Sequence changes in a nanobody designed against a bacterial DUF5615 domain-containing protein

The target was a bacterial DUF5615 domain-containing protein, with the sequence: MASVGHDVVWAGDWPEDPGDEIILARAYDDRGILVTLDKDFGELAVFRGSPHCGILRLVDFRASQQAAVCVQVLRKHADELAAGAIITAEPGILRIRNPHHPPS

The starting nanobody, numbered sequentially rather than by an antibody scheme, was: QVQLVESGGGLVQAGDSLRLSCAASGRTSSINITGWFRQAPGKERERVASILIRRGSIDYADSVKGRFTISRDNAKRTLYLQMNTLKPEDTAVYYCAALLPGYEMYWGQGTQVTVSS

The predicted pose of the binder on its target:
Amino acid sequence: MASVGHDVVWAGDWPEDPGDEIILARAYDDRGILVTLDKDFGELAVFRGSPHCGILRLVDFRASQQAAVCVQVLRKHADELAAGAIITAEPGILRIRNPHHPPS
Amino acid sequence: QVQLVESGGGLVQAGDSLRLSCAASGRTSSINITGWFRQAPGKERERVASILIRRGSIDYADSVKGRFTISRDNAKRTLYLQMNTLKPEDTAVYYCAALLPGYEMYWGQGTQVTVSS
């Protein structure tokens, strides 16, 4: 994950779920791209304006595929994520929401 | 689609209370986050309070904590904002907002709140 020049924070790596806002804040403090399966983080970023250094949501990938998909997306889109993009990846489809798009 | 209609705004004095209501219709079961924003003349719109529906988590802007309470009546599809101890700085148009899947943001037309000193 760190091979693409940015720290990556995997939302599922917490021993207990401290809550979405805490996970977002920790990823932001680390300047890490947040990787998640959960739609809540992107929604919090858009609606509440929670700060982040990029959110990558994976949809409908098998667990064995997820790291490879992350590497592929980061290789091409890490600069967009670092600028605050929210990306949703699913097989055959990549959706990018840039931070200058009106979030509200 | 979702339609949002605010009500309850008005002209009040500093220290007074108001309760705003937001009636939602349409695809309301698809709403993921709902809440209130406000915009004072010449300023950018700012978040006031919100509820993340799936987890029930609530947040408030620092400027309104302890004075404002957001709540929701699921049966009536209505979102409320109880505003206590109002200050002139709370003067703004208040907007109800809802976020649906795909980051679709929906807004009401707004209700004016004016707090005189």
């Amino acid at each position: 994950m760190a091979s693409v020049g940015h720290d990556v924070v995997w939302a599922g790596d917490w021993p207990e779920d401290p809550g979405d806002e805490i996970i977002l804040a920790r990823a932001y403090d680390d300047r890490g791209i947040l990787v998640t399966l959960d739609k809540d983080f992107g929604e919090l970023a858009v609606f509440r304006g929670s700060p982040h250094c990029g959110i990558l949501r994976l949809v409908d990938f098998r667990a064995s595929q997820q790291a490879a998909v992350c590497v592929q997306v980061l290789r091409k889109h890490a600069d967009e994520l670092a600028a605050g993009a929210i990306i949703t990846a699913e097989p055959g489809i990549l959706r990018i929401r840039n931070p200058h798009h009106p979030p509200s | 689609q979702v339609q949002l209609v605010e009500s309850g705004g008005g002209l009040v004095q500093a220290g007074d209370s108001l309760r705003l209501s937001c009636a939602a219709s349409g695809r309301t079961s698809s709403i993921n986050i709902t809440g209130w924003f406000r915009q004072a003349p010449g300023k950018e719109r700012e978040r006031v309070a919100s509820i993340l529906i799936r987890r029930g988590s609530i947040d408030y802007a620092d400027s309104v904590k302890g004075r404002f309470t957001i709540s929701r009546d699921n049966a009536k599809r209505t979102l409320y904002l109880q505003m206590n101890t109002l200050k002139p700085e709370d003067t703004a148009v208040y907007y109800c907002a809802a976020l649906l899947p795909g980051y679709e943001m929906y807004w009401g037309q707004g209700t004016q709140v004016t707090v005189s000193s």

All structures and binding effects described here were inferred by computation rather than observed.

Round 1 introduced I33V and R55F, and the model indicated impaired binding relative to the starting design, which remained the baseline. In CDR1, Val33 lost the contact that isoleucine had made with target Leu44. In CDR2, Arg55 had formed salt bridges with target Asp17, Asp20 and Asp40, whereas phenylalanine only rested against Asp40. Either loss could have contributed.

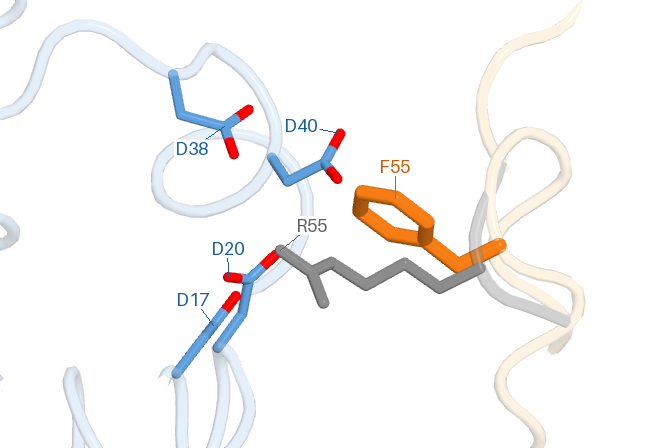
R55F near target Asp17, Asp20, Asp38 and Asp40, with the old side chain gray, the new one orange and target residues blue. Here and below, any dashes link polar atoms that lie close in one sampled model; a bond that most other predictions lack is treated as absent in the text.

Round 2 combined N32K, R55S and P101H, and in simulations the variant was predicted to bind far less favorably than the baseline. No reliable pose emerged. The changes removed Asn32, which had hydrogen bonded to target Glu43, and the charge of Arg55, while the binder's Pro101 had lacked a steady contact. Their effects could not be separated.

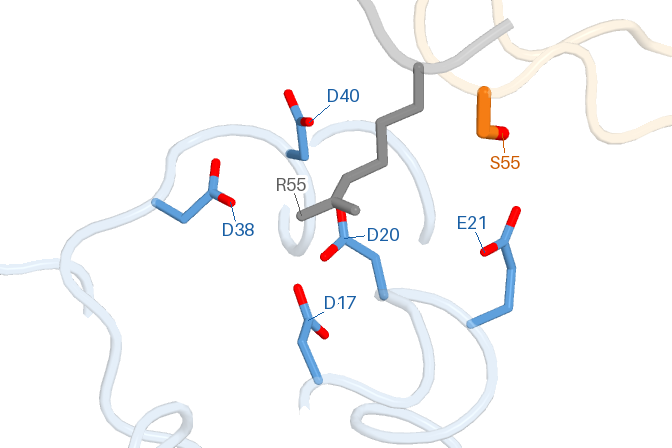
R55S near target Asp17, Asp20, Asp38 and Asp40.

Round 3 tested S50D, D59Q and M105V, giving, by the model's reckoning, about as good a binder as the baseline, which was retained. In CDR2, Asp50 replaced a hydrogen bond to target Arg48 with a salt bridge, while Gln59 gave up a salt bridge to the same arginine, so the two may have offset each other. In CDR3, Val105 only grazed target Phe47, against which methionine had packed.

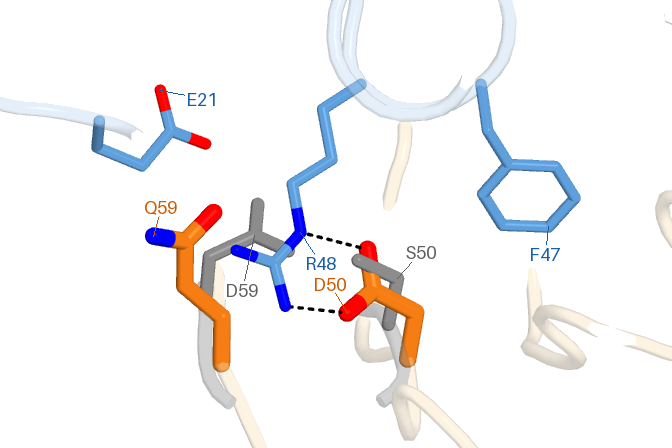
S50D and D59Q near target Phe47 and Arg48.

Round 4 paired L52Y with L99W, and all told the variant was predicted to bind much more weakly. The binder's Leu52 had lain against target Asp40, and its Leu99 against target Glu43 and Phe47. The larger rings may have crowded this helical surface, although the complex was too uncertain to show it.

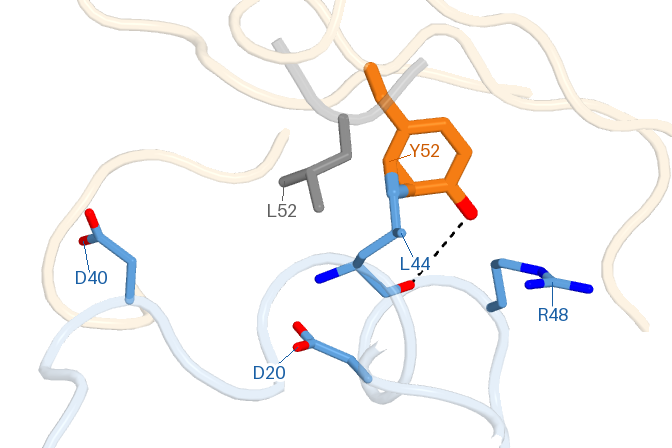
L52Y near target Asp40, Leu44 and Arg48.

Round 5 applied I51D, R54Y and D59E, a large step backward in predicted binding, with no dependable pose. Tyrosine could not reproduce the salt bridges from the binder's Arg54 to target Asp38 and Asp40. Aspartate at binder position 51, previously almost clear of the target, may have disturbed the nanobody's fold, while Glu59 lengthened a side chain that had paired with target Arg48.

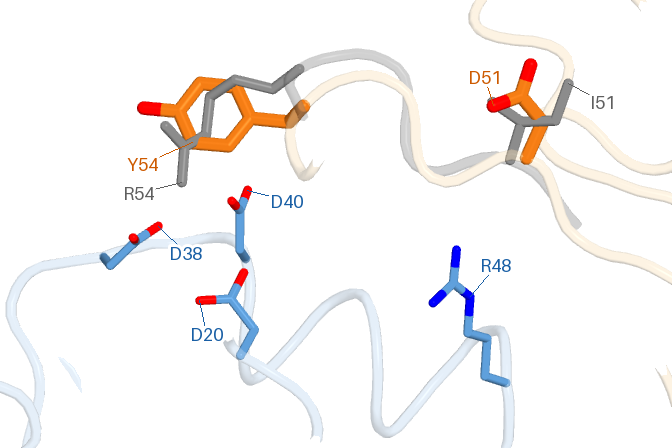
R54Y and I51D overlaid on the baseline pose, near target Asp38, Asp40 and Arg48.

In round 6, N32V and A97L made the modelled binder far less sticky toward the target, and its placement was unresolved. Valine could not keep the hydrogen bond from Asn32 to target Glu43. The binder's Ala97 already met target Phe47, possibly leaving little room for leucine.

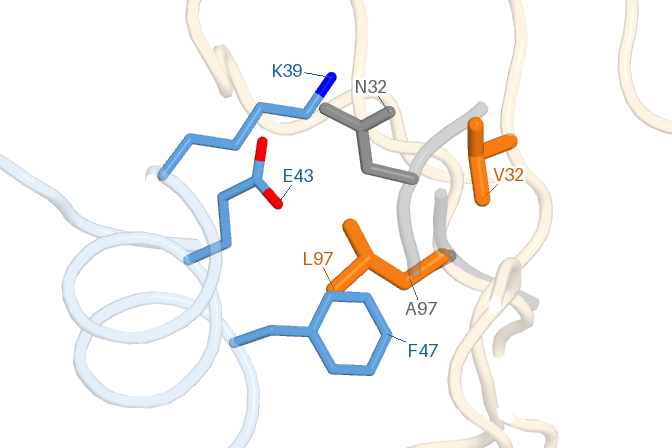
N32V and A97L overlaid on the baseline pose, near target Lys39, Glu43 and Phe47.

For T34S, S50D and L52F in round 7, the model reported improved binding. The binder's Ser34 settled against target Phe47, which threonine had hardly reached, and Asp50 formed a salt bridge with target Arg48 while Asp59 was retained. Phe52 traded leucine's contact with target Asp40 for packing against Glu43, Leu44, Phe47 and Arg48, plausibly covering more nonpolar surface. All three changes were carried forward as the new baseline.

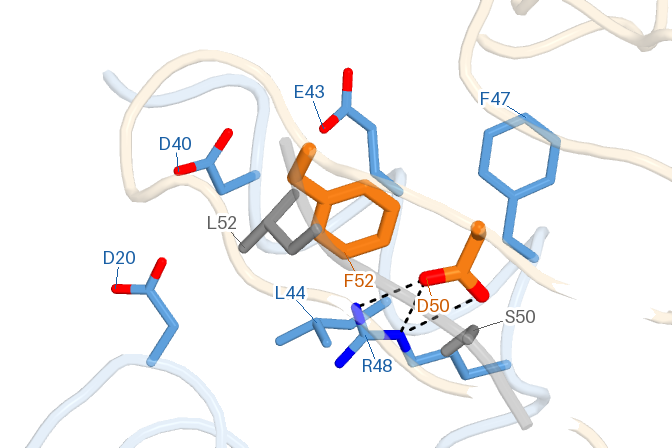
L52F and S50D near target Glu43, Leu44, Phe47 and Arg48.

Round 8 brought S34A, D50L and G102N, and the variant was computed to bind much less favorably, without a credible pose. Leucine removed the charge that had paired the binder's Asp50 with target Arg48. Ser34 lost its hydroxyl beside target Phe47, and Asn102 added bulk where glycine had skirted target Thr88, Arg95 and Arg97.

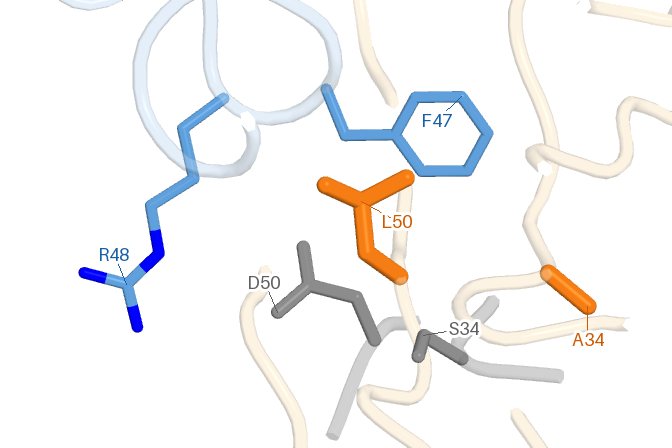
D50L and S34A near target Phe47 and Arg48.

Round 9 combined F52N and Y103Q, which the model judged a far weaker binder and could not place reliably. Both changes replaced aromatic rings with small amides. Phe52 had covered target Leu44 and Phe47, while Tyr103 in CDR3 had packed against target Lys39, Gly42 and Ile86 and hydrogen bonded to the Lys39 backbone. Lost packing was a likely cause.

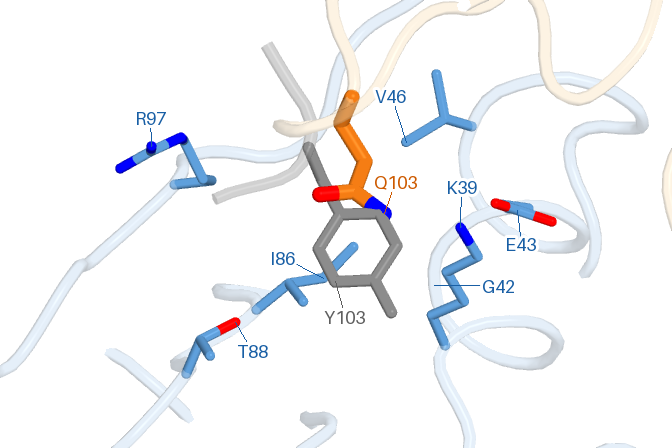
Y103Q near target Lys39, Gly42, Ile86 and Arg97.

Round 10 tested F52A and R55L, and overall the variant was expected to bind more weakly. Ala52 touched only target Asp40, abandoning the patch around Leu44 and Phe47. Leu55 still lay against target Asp20 and made a backbone hydrogen bond to Asp40, but lacked arginine's salt bridges to Asp17 and Asp20.

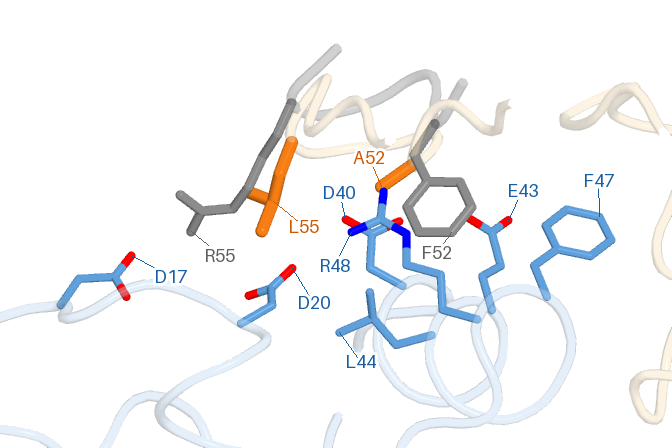
F52A and R55L near target Asp17, Asp20, Asp40, Leu44 and Phe47.

In round 11, F52W and Y103K were a major setback in computed binding, leaving no trustworthy pose. Tryptophan may have been too large for the site that held the binder's Phe52. Lys103 replaced a ring with a positive charge near target Lys39 and Arg97, where repulsion was plausible.

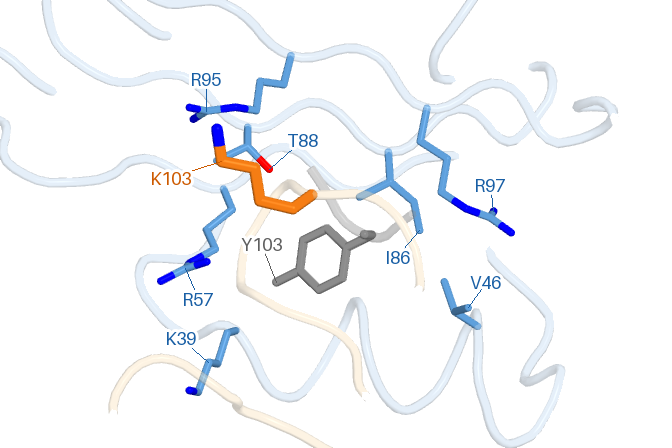
Y103K overlaid on the baseline pose, near target Lys39, Arg57, Ile86 and Arg97.

Round 12 introduced N32D and F52L, which rendered the binder stickier in the prediction. Asn32 had by then only brushed target Lys39, and aspartate formed a salt bridge with it. The restored Leu52 gave up target Phe47 but contacted Asp40, Glu43, Leu44 and Arg48, and the neighboring binder residue Ile53 gained a backbone hydrogen bond to Asp40. The new charge pair and the adjusted loop may both have helped, and this variant became the baseline.

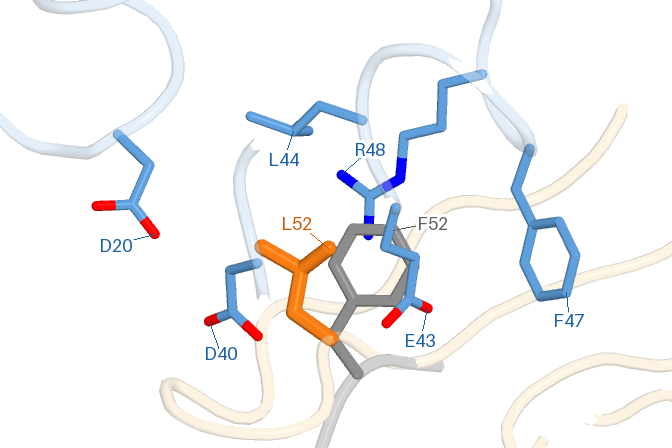
F52L near target Asp40, Glu43, Leu44, Phe47 and Arg48.

For D50W, R55E and D59L in round 13, the model showed greatly impaired binding and no settled pose. The binder lost both acidic residues facing target Arg48, including the Asp50 salt bridge. Glu55 also put a negative charge where arginine had paired with target Asp17 and Asp20, probably compounding the electrostatic mismatch.

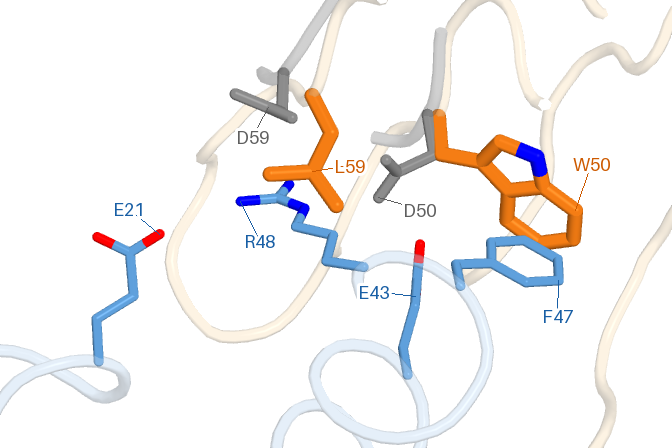
D50W and D59L overlaid on the baseline pose, near target Glu43, Phe47 and Arg48.

Round 14 paired S34D with Y103Q, and in simulations the variant was predicted to bind less favorably than the baseline. Asp34 packed against target Glu43 and Phe47, but brought like charges together at Glu43. Gln103 kept the contact with target Ile86 and the backbone hydrogen bond to Arg97, yet lost tyrosine's packing on Gly42 and Val46 and its hydrogen bonds to Arg57 and the Lys39 backbone.

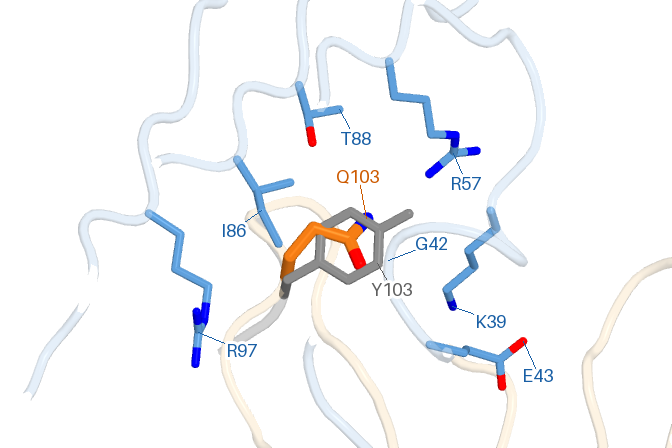
Y103Q near target Lys39, Gly42, Arg57, Ile86 and Arg97.

Round 15 applied S57T and Y103W, yielding a weaker binder by the model's estimate. The binder's Thr57 preserved the backbone hydrogen bond to target Arg48. Trp103 packed broadly and hydrogen bonded to target Thr88, but lost tyrosine's hydrogen bonds to target Arg57 and the Lys39 backbone. This suggested that extra ring surface did not make up for a well-placed hydroxyl.

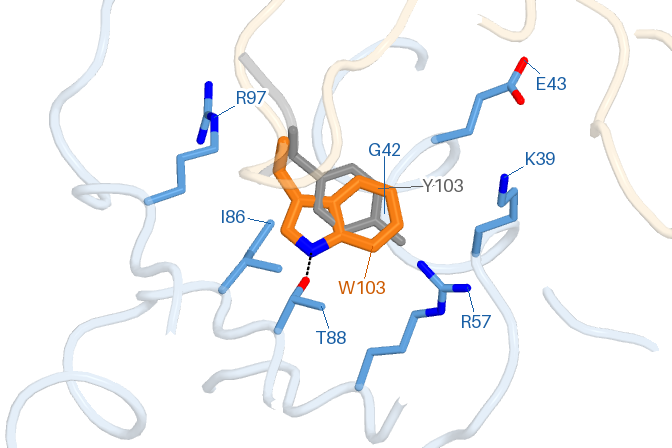
Y103W near target Lys39, Arg57, Ile86, Thr88 and Arg97.

Round 16 tested D50N and L52N, and on balance the variant was predicted to bind far more weakly. Asn50 turned a like-charge approach to target Glu43 into a hydrogen bond, but forfeited the salt bridge to Arg48. Asn52 hydrogen bonded to target Asp40 and Glu43 instead of packing on Leu44 and Arg48, and the binder's Ile53 lost its backbone hydrogen bonds. The new polar contacts apparently could not repay these losses.

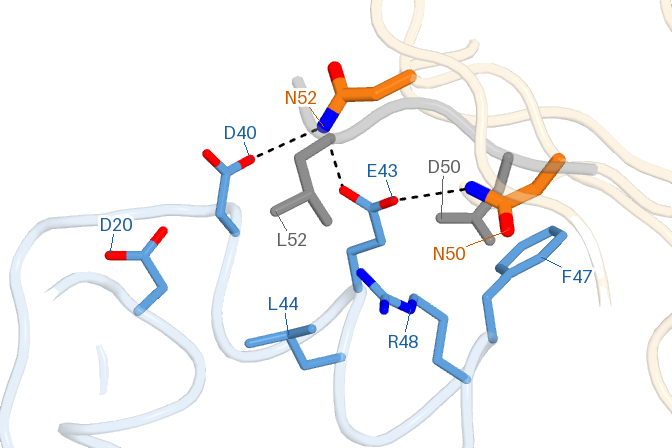
L52N and D50N near target Asp40, Glu43, Leu44 and Arg48.

In round 17, R55S and M105V were an improvement in predicted binding and were carried into the baseline. Ser55 gave up the salt bridges to target Asp17 and Asp20, but kept the backbone hydrogen bond to Asp40 and added one from its hydroxyl. Val105 stayed against target Phe47 while losing Val46. The contacts did not fully explain the gain. Both changes had appeared in earlier variants that were not kept, so their effects probably depended on the accompanying residues.

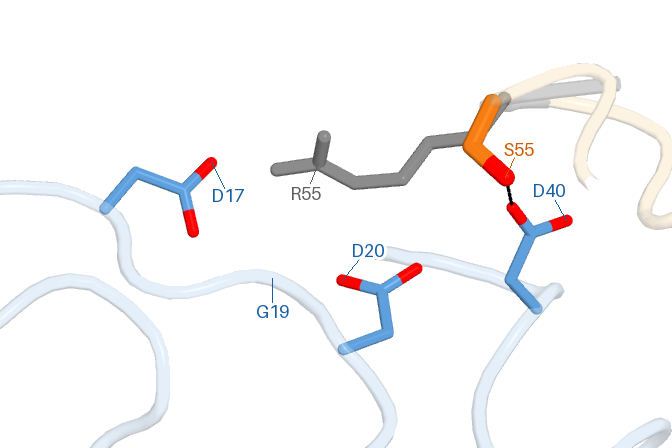
R55S near target Asp17, Asp20 and Asp40.

In round 18, S34T and S57P left the modelled binder much less sticky. The binder's Ser34 had come to hydrogen bond with target Glu43, whereas threonine lost that bond and scarcely reached Phe47. Pro57 retained the backbone hydrogen bond to target Arg48 but may have strained CDR2, where Leu52 lost contact with target Asp40.

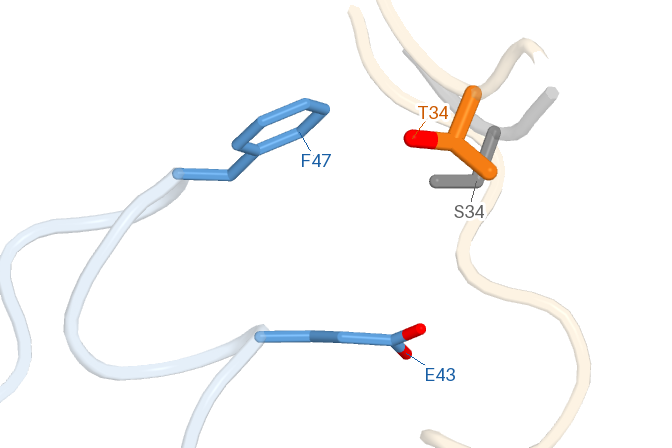
S34T near target Glu43 and Phe47.

The best design was that of round 17, carrying N32D, T34S, S50D, R55S and M105V. It had a confidently modelled interface and was predicted to bind far better than the starting nanobody. Its sequence was: QVQLVESGGGLVQAGDSLRLSCAASGRTSSIDISGWFRQAPGKERERVADILIRSGSIDYADSVKGRFTISRDNAKRTLYLQMNTLKPEDTAVYYCAALLPGYEVYWGQGTQVTVSS

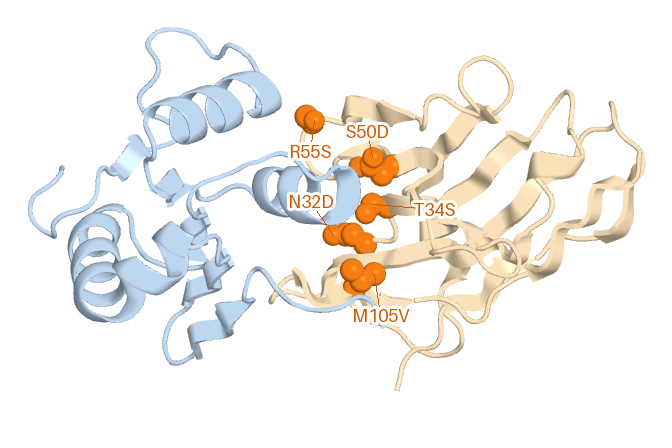
The final complex, with the target pale blue, the binder pale orange and side chains that differ from the start as orange spheres.

Because changes were always made in combination, the preferences at individual positions remained inferences. The predictions favored nonpolar cover for target Phe47, supplied by the binder's Phe37, Ala97, Leu99 and Val105, and leucine or phenylalanine at binder position 52 against target Leu44. Around this core, they favored aspartates at binder positions 32 and 50 for target Lys39 and Arg48, serine at 34 for target Glu43, and hydrogen bonds to target Asp40 from Ser55 and the CDR2 backbone. Tyrosine was preferred at binder position 103, where it packed on target Gly42 and Ile86 and hydrogen bonded to the Lys39 backbone. The predictions disfavored variants that removed the charge of binder Asp50 or Arg54, placed small, polar or oversized residues at 52, enlarged 97 or 99, put acids at 34 or 55, introduced proline at 57, or replaced Tyr103.